# Fitting a helical minibinder to a GAF domain

A tryptophan, with its broad aromatic face and hydrogen-bonding ring NH, is the most distinctive residue of this site on a GAF domain-containing protein from Chloroflexota. It lies in a strand, within a surface that also takes in helices and loops. The structures and binding effects described here all come from computation rather than measurement.

Target sequence: MESPLDSGNPPVMLLAAFTEAFPDHVMQFLTRAPGREMWVAASYSSDEAVTLVAPEVEGRATFNLQSAKIKQTITRRPLPRWARYPVGVTMLLVQDGLDLIGLNMLVMGNEPPGPRFDYGSGMAVAALWHDLYQLDYTIDTLIDIVDRTRREYVENNE

Starting design: SRKEIEKYSRKNMEKIVEYLAEQLKEVFSEIFGDLITLEVDIENKKFKVKIDEEELKKLSKEEREKTEKALKALIKLIKAVKVMLEEVVEQLKE

Backbone model:
Amino acid sequence: MESPLDSGNPPVMLLAAFTEAFPDHVMQFLTRAPGREMWVAASYSSDEAVTLVAPEVEGRATFNLQSAKIKQTITRRPLPRWARYPVGVTMLLVQDGLDLIGLNMLVMGNEPPGPRFDYGSGMAVAALWHDLYQLDYTIDTLIDIVDRTRREYVENNE
Amino acid sequence: SRKEIEKYSRKNMEKIVEYLAEQLKEVFSEIFGDLITLEVDIENKKFKVKIDEEELKKLSKEEREKTEKALKALIKLIKAVKVMLEEVVEQLKE
Repeated sequence: MESPLDSGNPPVMLLAAFTEAFPDHVMQFLTRAPGREMWVAASYSSDEAVTLVAPEVEGRATFNLQSAKIKQTITRRPLPRWARYPVGVTMLLVQDGLDLIGLNMLVMGNEPPGPRFDYGSGMAVAALWHDLYQLDYTIDTLIDIVDRTRREYVENNE
Repeated sequence: SRKEIEKYSRKNMEKIVEYLAEQLKEVFSEIFGDLITLEVDIENKKFKVKIDEEELKKLSKEEREKTEKALKALIKLIKAVKVMLEEVVEQLKE
């Protein structure tokens, strides 16, 4: 890991990671999950799909509405565990009236790998969608969204 | 609307550039102390890396190599932020 990436400054680490993951795209959004050490950065993409990158778990997954509905990537593979919260949050927001647009997203933070990272990634992505559409939110409204996501998407076998 | 999202995106990018520039200044301070500092003038779109060359010459070979490696990495990030700033300026001219 490069010395700047070891600085303990997550926004700078995120900038470095985003530049490496999406070298042909300019970062246009940067959001921190309220109450958590999780950040997401994003740029517009030309696709009507969302590409998620999580370098800390060496993860990359692309989804659209059709694939997300059946918990798959656009390549018809099951969504990896780390991606189910961000994808599920997106699905719930779409159900509530959000227009999905194509984005390149990168999530990073100091949450330990596993459930806290996954949940925190969901919080960050929920916040990002609200910021993109200039929608107000609080930590509690995002928690409600992510808890619904856990029940209705992540842990729902139907 | 799409027009409203694009207008918001431009304002948002200006805030992101300011934020990232401040974070980069903090990282320069943490890594280099007073040896190498970053000065940023967002309004004039200038990023200046100031090096104390007398103190740099006092470093051992190992210390210089570590410093140069860190500086190279940070310069790439400065360039990324400058590209973001150039995109904001380009959009304002249209």

The binder is a 94-residue miniprotein. Its first helix runs from target Y44, past Q28, F29 and L30, to N9, P11 and V12. Its third helix meets target L15, A16, V26 and M27. Each candidate is made from the best design so far and compared with it.

## Along the first helix

The first candidate combines Y19→F and E30→K, and is predicted to bind better. Binder F19 keeps the tyrosine's contacts with target P11 and L30 and adds W39, a largely nonpolar setting that suits a plain phenyl ring. Binder E30 only grazed target S7, whereas K30 hydrogen bonds to its backbone, as a lysine can with a carbonyl oxygen. Either mutation could supply the gain, and both are carried forward.

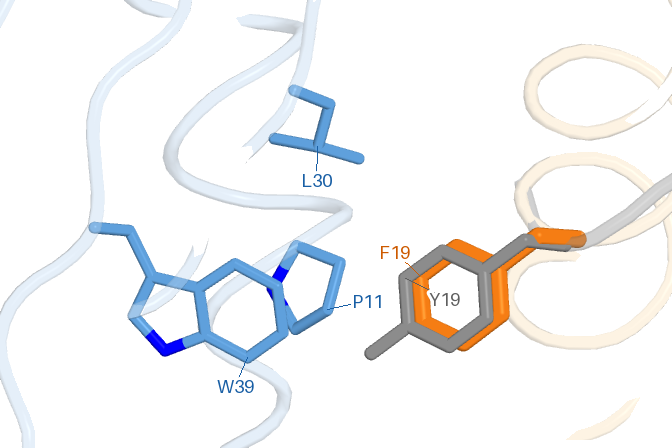
Binder Y19→F beside target P11, L30 and W39, with the old side chain gray, the new one orange and target residues blue. Throughout, dashed lines are the polar contacts of just the one model drawn; only those that persist from model to model count as bonds in the text.

With N12→D and L24→V, the next candidate falls far behind in the prediction. No reliable bound arrangement emerges. Binder N12 had hydrogen bonded to the backbone of target Q28, and aspartate lacks its amide donor. Binder L24 had rested against target V12, which a shorter valine may not reach. Either loss could matter, and neither mutation is kept.

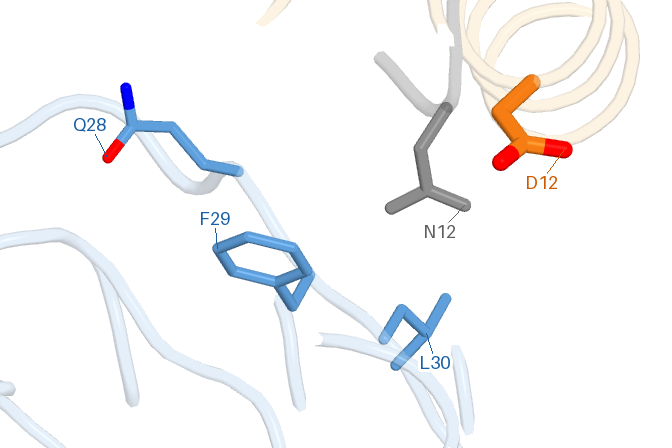
Binder N12→D near target Q28, F29 and L30, with the variant laid onto the earlier design's pose.

M13→I with K66→E leaves predicted binding about the same. Isoleucine lies against target Q28 as methionine did, and binder position 66, in the third helix, has no lasting target contact with either charge. Although binder E87 regains a contact with target V26, the best design so far is unchanged.

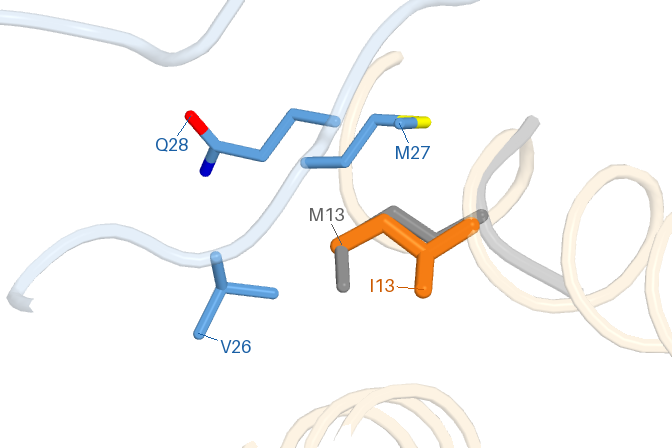
Binder M13→I beside target V26, M27 and Q28.

The pair S9→V and A80→V is predicted to stabilize the complex. Binder S9 touched target F29 and Y44, while V9 touches Q28 and F29, offering more nonpolar surface. In the third helix, V80 only brushes target L15 and T19, as alanine did. Elsewhere, binder L74 gains contact with target P4, and binder I5 loses a backbone hydrogen bond to Y44. Position 9 shows the clearer change, but its effect is not isolated. Both valines are retained.

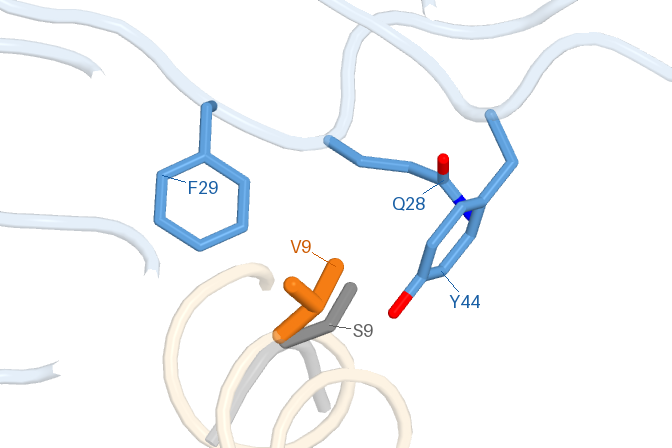
Binder S9→V among target Q28, F29 and Y44.

A candidate carrying I5→H, Y8→F, K11→R and S29→A comes out ahead in the prediction. Binder I5 lay against target Y44 and Y133. Histidine gives up Y133 but both touches and hydrogen bonds to Y44, as its polar ring allows. Binder F8 keeps the tyrosine's contacts with target F29 and Q134 and adds the nonpolar L132. Binder positions 11 and 29 remain without stable target contacts, while I16 picks up target M27 and V80 settles against T19. The two rings are plausible sources of the gain, and all four mutations enter the best design so far.

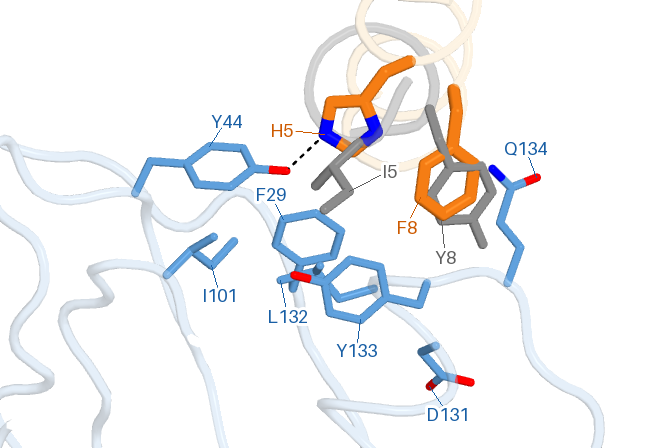
Binder Y8→F and I5→H near target F29, Y44, L132, Y133 and Q134.

## The target's N-terminal loop and adjoining helix

V9→S together with Q23→A is predicted to bind worse. The restored serine touches target F29 in place of Q28. Binder A23 still meets target P11 but cannot make the glutamine's hydrogen bond to N9, and binder V80 loses target T19. New contacts with target M1 apparently do not compensate, so V9 and Q23 stay.

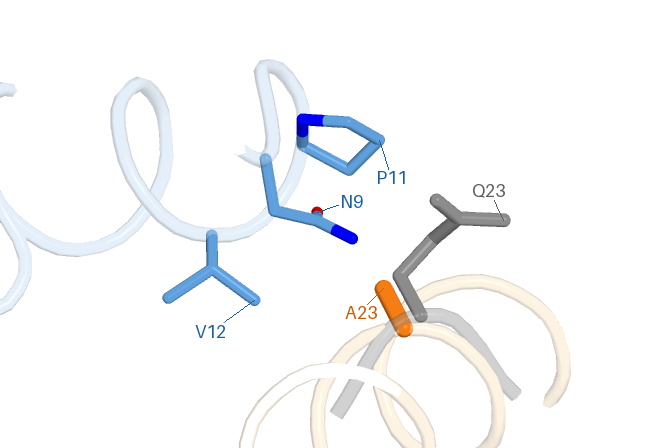
Binder Q23→A beside target N9, P11 and V12.

The third-helix mutations K69→R and A73→E make no clear difference to predicted binding. Binder position 69 has no persistent partner as lysine or arginine, and E73 touches target P4 as alanine did. This edge appears to tolerate a longer, charged side chain, but neither mutation is adopted.

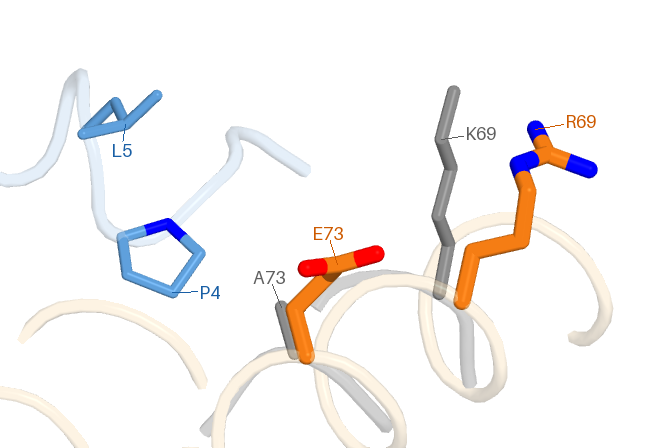
Binder A73→E and K69→R near target P4 and L5.

Combining L24→Y and A70→I is predicted to destabilize the complex greatly, leaving no dependable placement for the binder. Binder L24 had fitted against target V12, while A70 only skimmed P4. Both replacements add bulk, so crowding is a reasonable guess, and the pair is discarded. Position 24 has now featured in large predicted losses with both a smaller and a larger residue, though never alone.

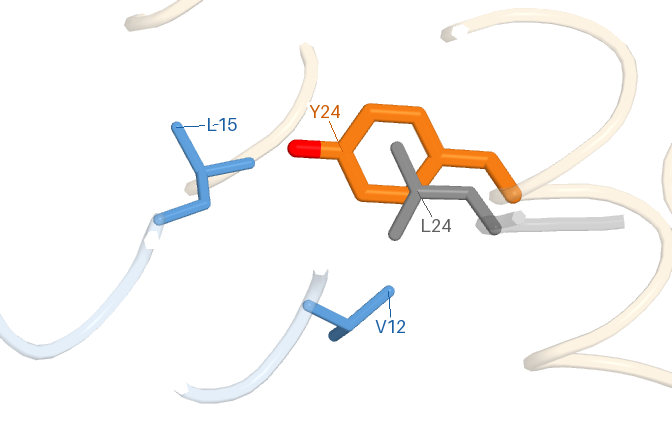
Binder L24→Y near target V12 and L15, with the variant superimposed on the earlier design's pose.

## The central strand and its surroundings

The candidate with N12→F, I16→E, V27→Y and A70→F is predicted to bind far worse. Its position on the target is too uncertain to read new contacts. Phenylalanine cannot reproduce binder N12's hydrogen bond to the Q28 backbone, and glutamate puts a charge where binder I16 covered target M27, Q28, F29 and L30. Large rings also replace binder V27, which met target S7, N9 and V12, and A70, near target P4. The loss cannot be assigned among them, and none is kept.

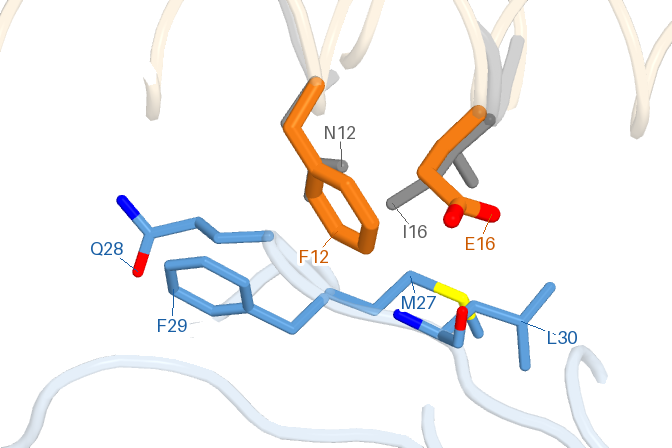
Binder I16→E and N12→F along target M27, Q28, F29 and L30, with the variant overlaid on the earlier design's pose.

K66→E returns, now with E94→Q at the binder's C-terminus, and the prediction is essentially level. Neither position holds a contact with the target before or after, which probably explains why their charges matter little. The best design so far stands.

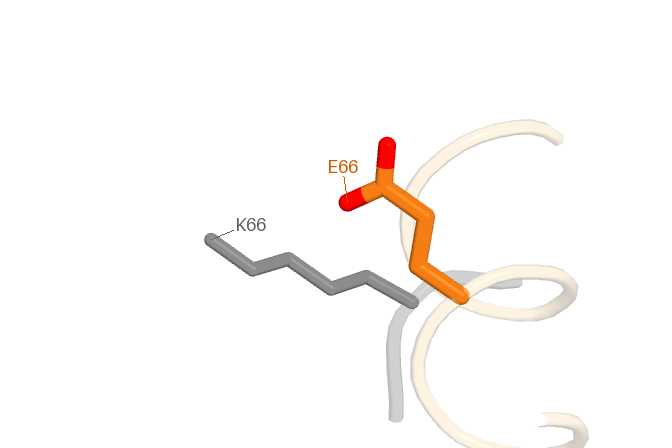
Binder K66→E, with no target residue close enough to be drawn.

I31→V plus K69→Y is predicted to bind about as well. Binder position 31 only grazes target P4 with either side chain. Binder Y69 reaches P4 where lysine had no steady partner, but this extra peripheral contact brings no evident benefit. Neither mutation is carried forward.

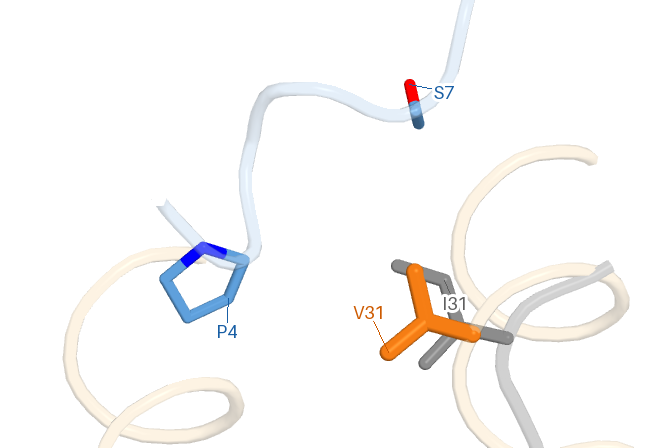
Binder I31→V near target P4 and S7.

F8→W with I16→E comes out far behind in the prediction. The binder shifts, and W8 holds none of the phenylalanine's contacts with target F29, L132 and Q134. Binder E16 still touches target L30 and hydrogen bonds to W39, but loses M27, Q28 and F29. The hydrogen bonds from binder H5 to target Y44 and from binder N12 to target Q28 also vanish, along with V9's contact with Q28. An oversized ring, a misplaced charge or both may dislodge this end of the helix. F8 and I16 remain.

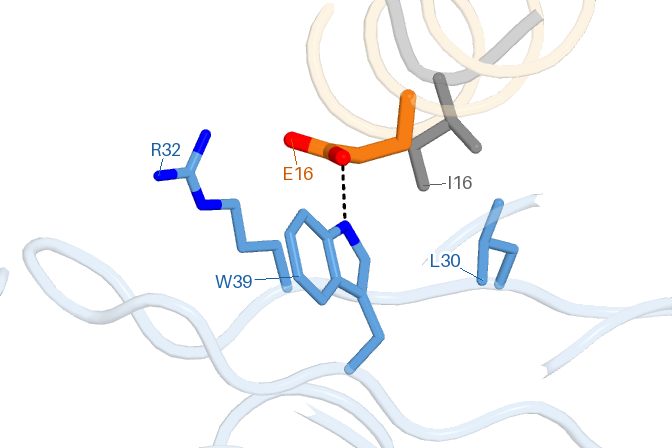
Binder I16→E near target L30, R32 and W39, with the old binder laid onto the new pose.

Together, F19→Y, E26→L, V80→I and V81→G are predicted to destabilize the complex substantially. Binder Y19 keeps target P11 and L30 and trades nonpolar contact with W39 for a hydrogen bond. Binder I80 adds target L15 to T19, while L26 and G81 lose their predecessors' faint contacts with target N9 and L15, respectively. These changes hardly explain so large a drop. Glycine may weaken the third helix, but that is an inference, and the whole set is dropped.

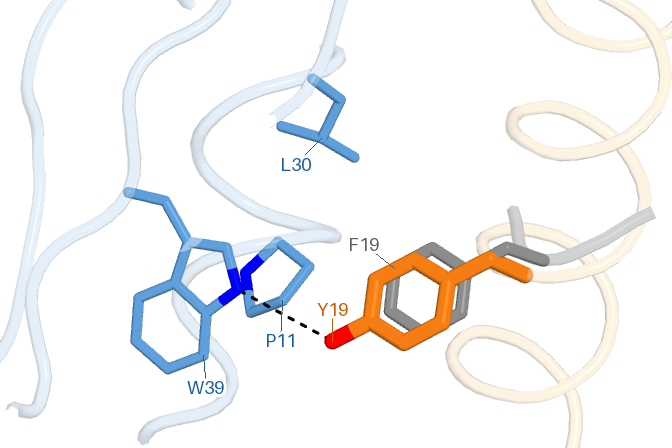
Binder F19→Y beside target P11, L30 and W39.

A candidate with V9→Y, I16→L, K30→L and A73→I is predicted to bind worse. Binder Y9 hydrogen bonds to target Q28 and reaches Y44, while L16 and I73 preserve their predecessors' contacts. Binder L30, however, can only lean against target S7, without lysine's hydrogen bond. Binder F8, L20 and V80 also lose target F29, L15 and T19, respectively. These scattered losses may outweigh the tyrosine's gains, and the mutations are not retained.

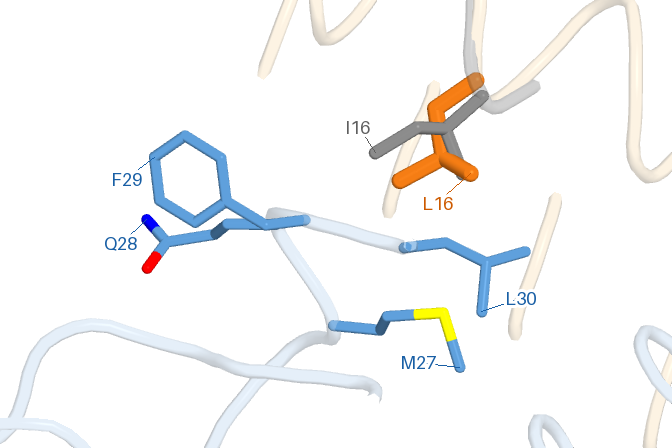
Binder I16→L along target M27, Q28, F29 and L30.

## Along the third helix

K45→E and E87→V produce no appreciable change in the prediction. Binder position 45, in a strand, has no regular target contact either way. Binder E87 only brushed target V26, and valine makes no steady contact, so little seems to be at stake. The best design so far stays.

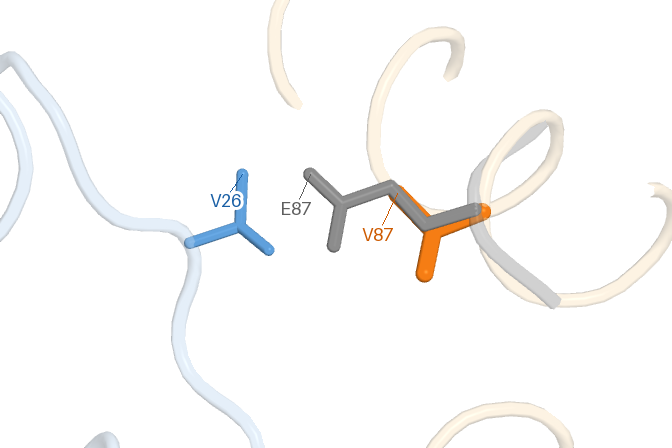
Binder E87→V near target V26.

With F8→L, K30→Q, A70→I and L77→Y, the candidate comes out behind in the prediction. Binder L8 keeps the phenylalanine's partners, and I70 grazes target E2 instead of P4. Binder Y77 adds target T19 to L15 and A16, but V80 loses T19, perhaps displaced by the ring. Binder Q30 no longer hydrogen bonds to target S7, and binder N12 loses its bond to Q28. Those missing backbone bonds are a plausible cause, and the candidate is set aside.

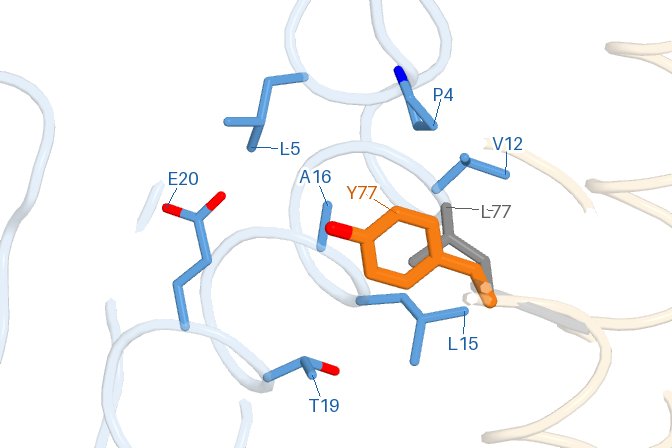
Binder L77→Y near target L15, A16 and T19.

## The whole interface

The best design overall carries I5→H, Y8→F, S9→V, K11→R, Y19→F, S29→A, E30→K and A80→V. It is predicted to bind far better than the starting design, with a confidently modelled interface.

Final design: SRKEHEKFVRRNMEKIVEFLAEQLKEVFAKIFGDLITLEVDIENKKFKVKIDEEELKKLSKEEREKTEKALKALIKLIKVVKVMLEEVVEQLKE

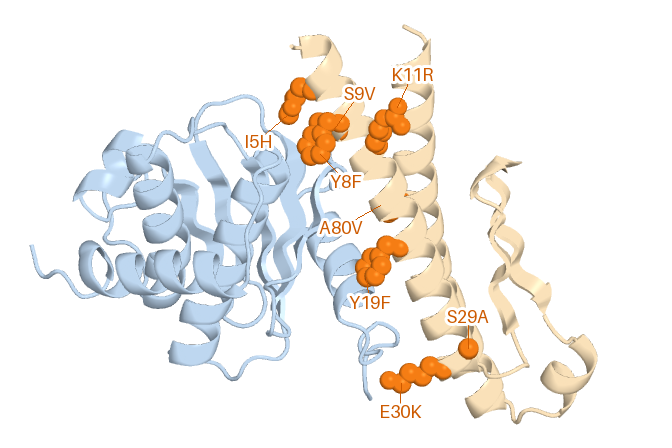
The final complex, with the target pale blue, the binder pale orange and side chains that differ from the start shown as orange spheres.

The predictions favor a long, mostly nonpolar face on the binder's first helix: F8 against target F29 and L132, V9 against Q28, an aliphatic residue at 16 across M27 to L30, and F19 against P11, L30 and W39. Binder L20, L24 and V27 continue it over the target's helix, and L77, V80 and M84 extend it from the third helix.

They also favor hydrogen-bonding side chains along that face: binder H5 for target Y44, N12 for the Q28 backbone, Q23 for N9 and K30 for the S7 backbone. Binder positions 13, 45, 66, 69, 73, 87 and 94 appear more forgiving.

The mutations to avoid are those that remove these hydrogen bonds, put a charge at binder position 16, resize 24, enlarge the ring at 8 or place glycine in the third helix. Each warning comes from combined mutations, so it marks a predicted risk rather than an isolated effect.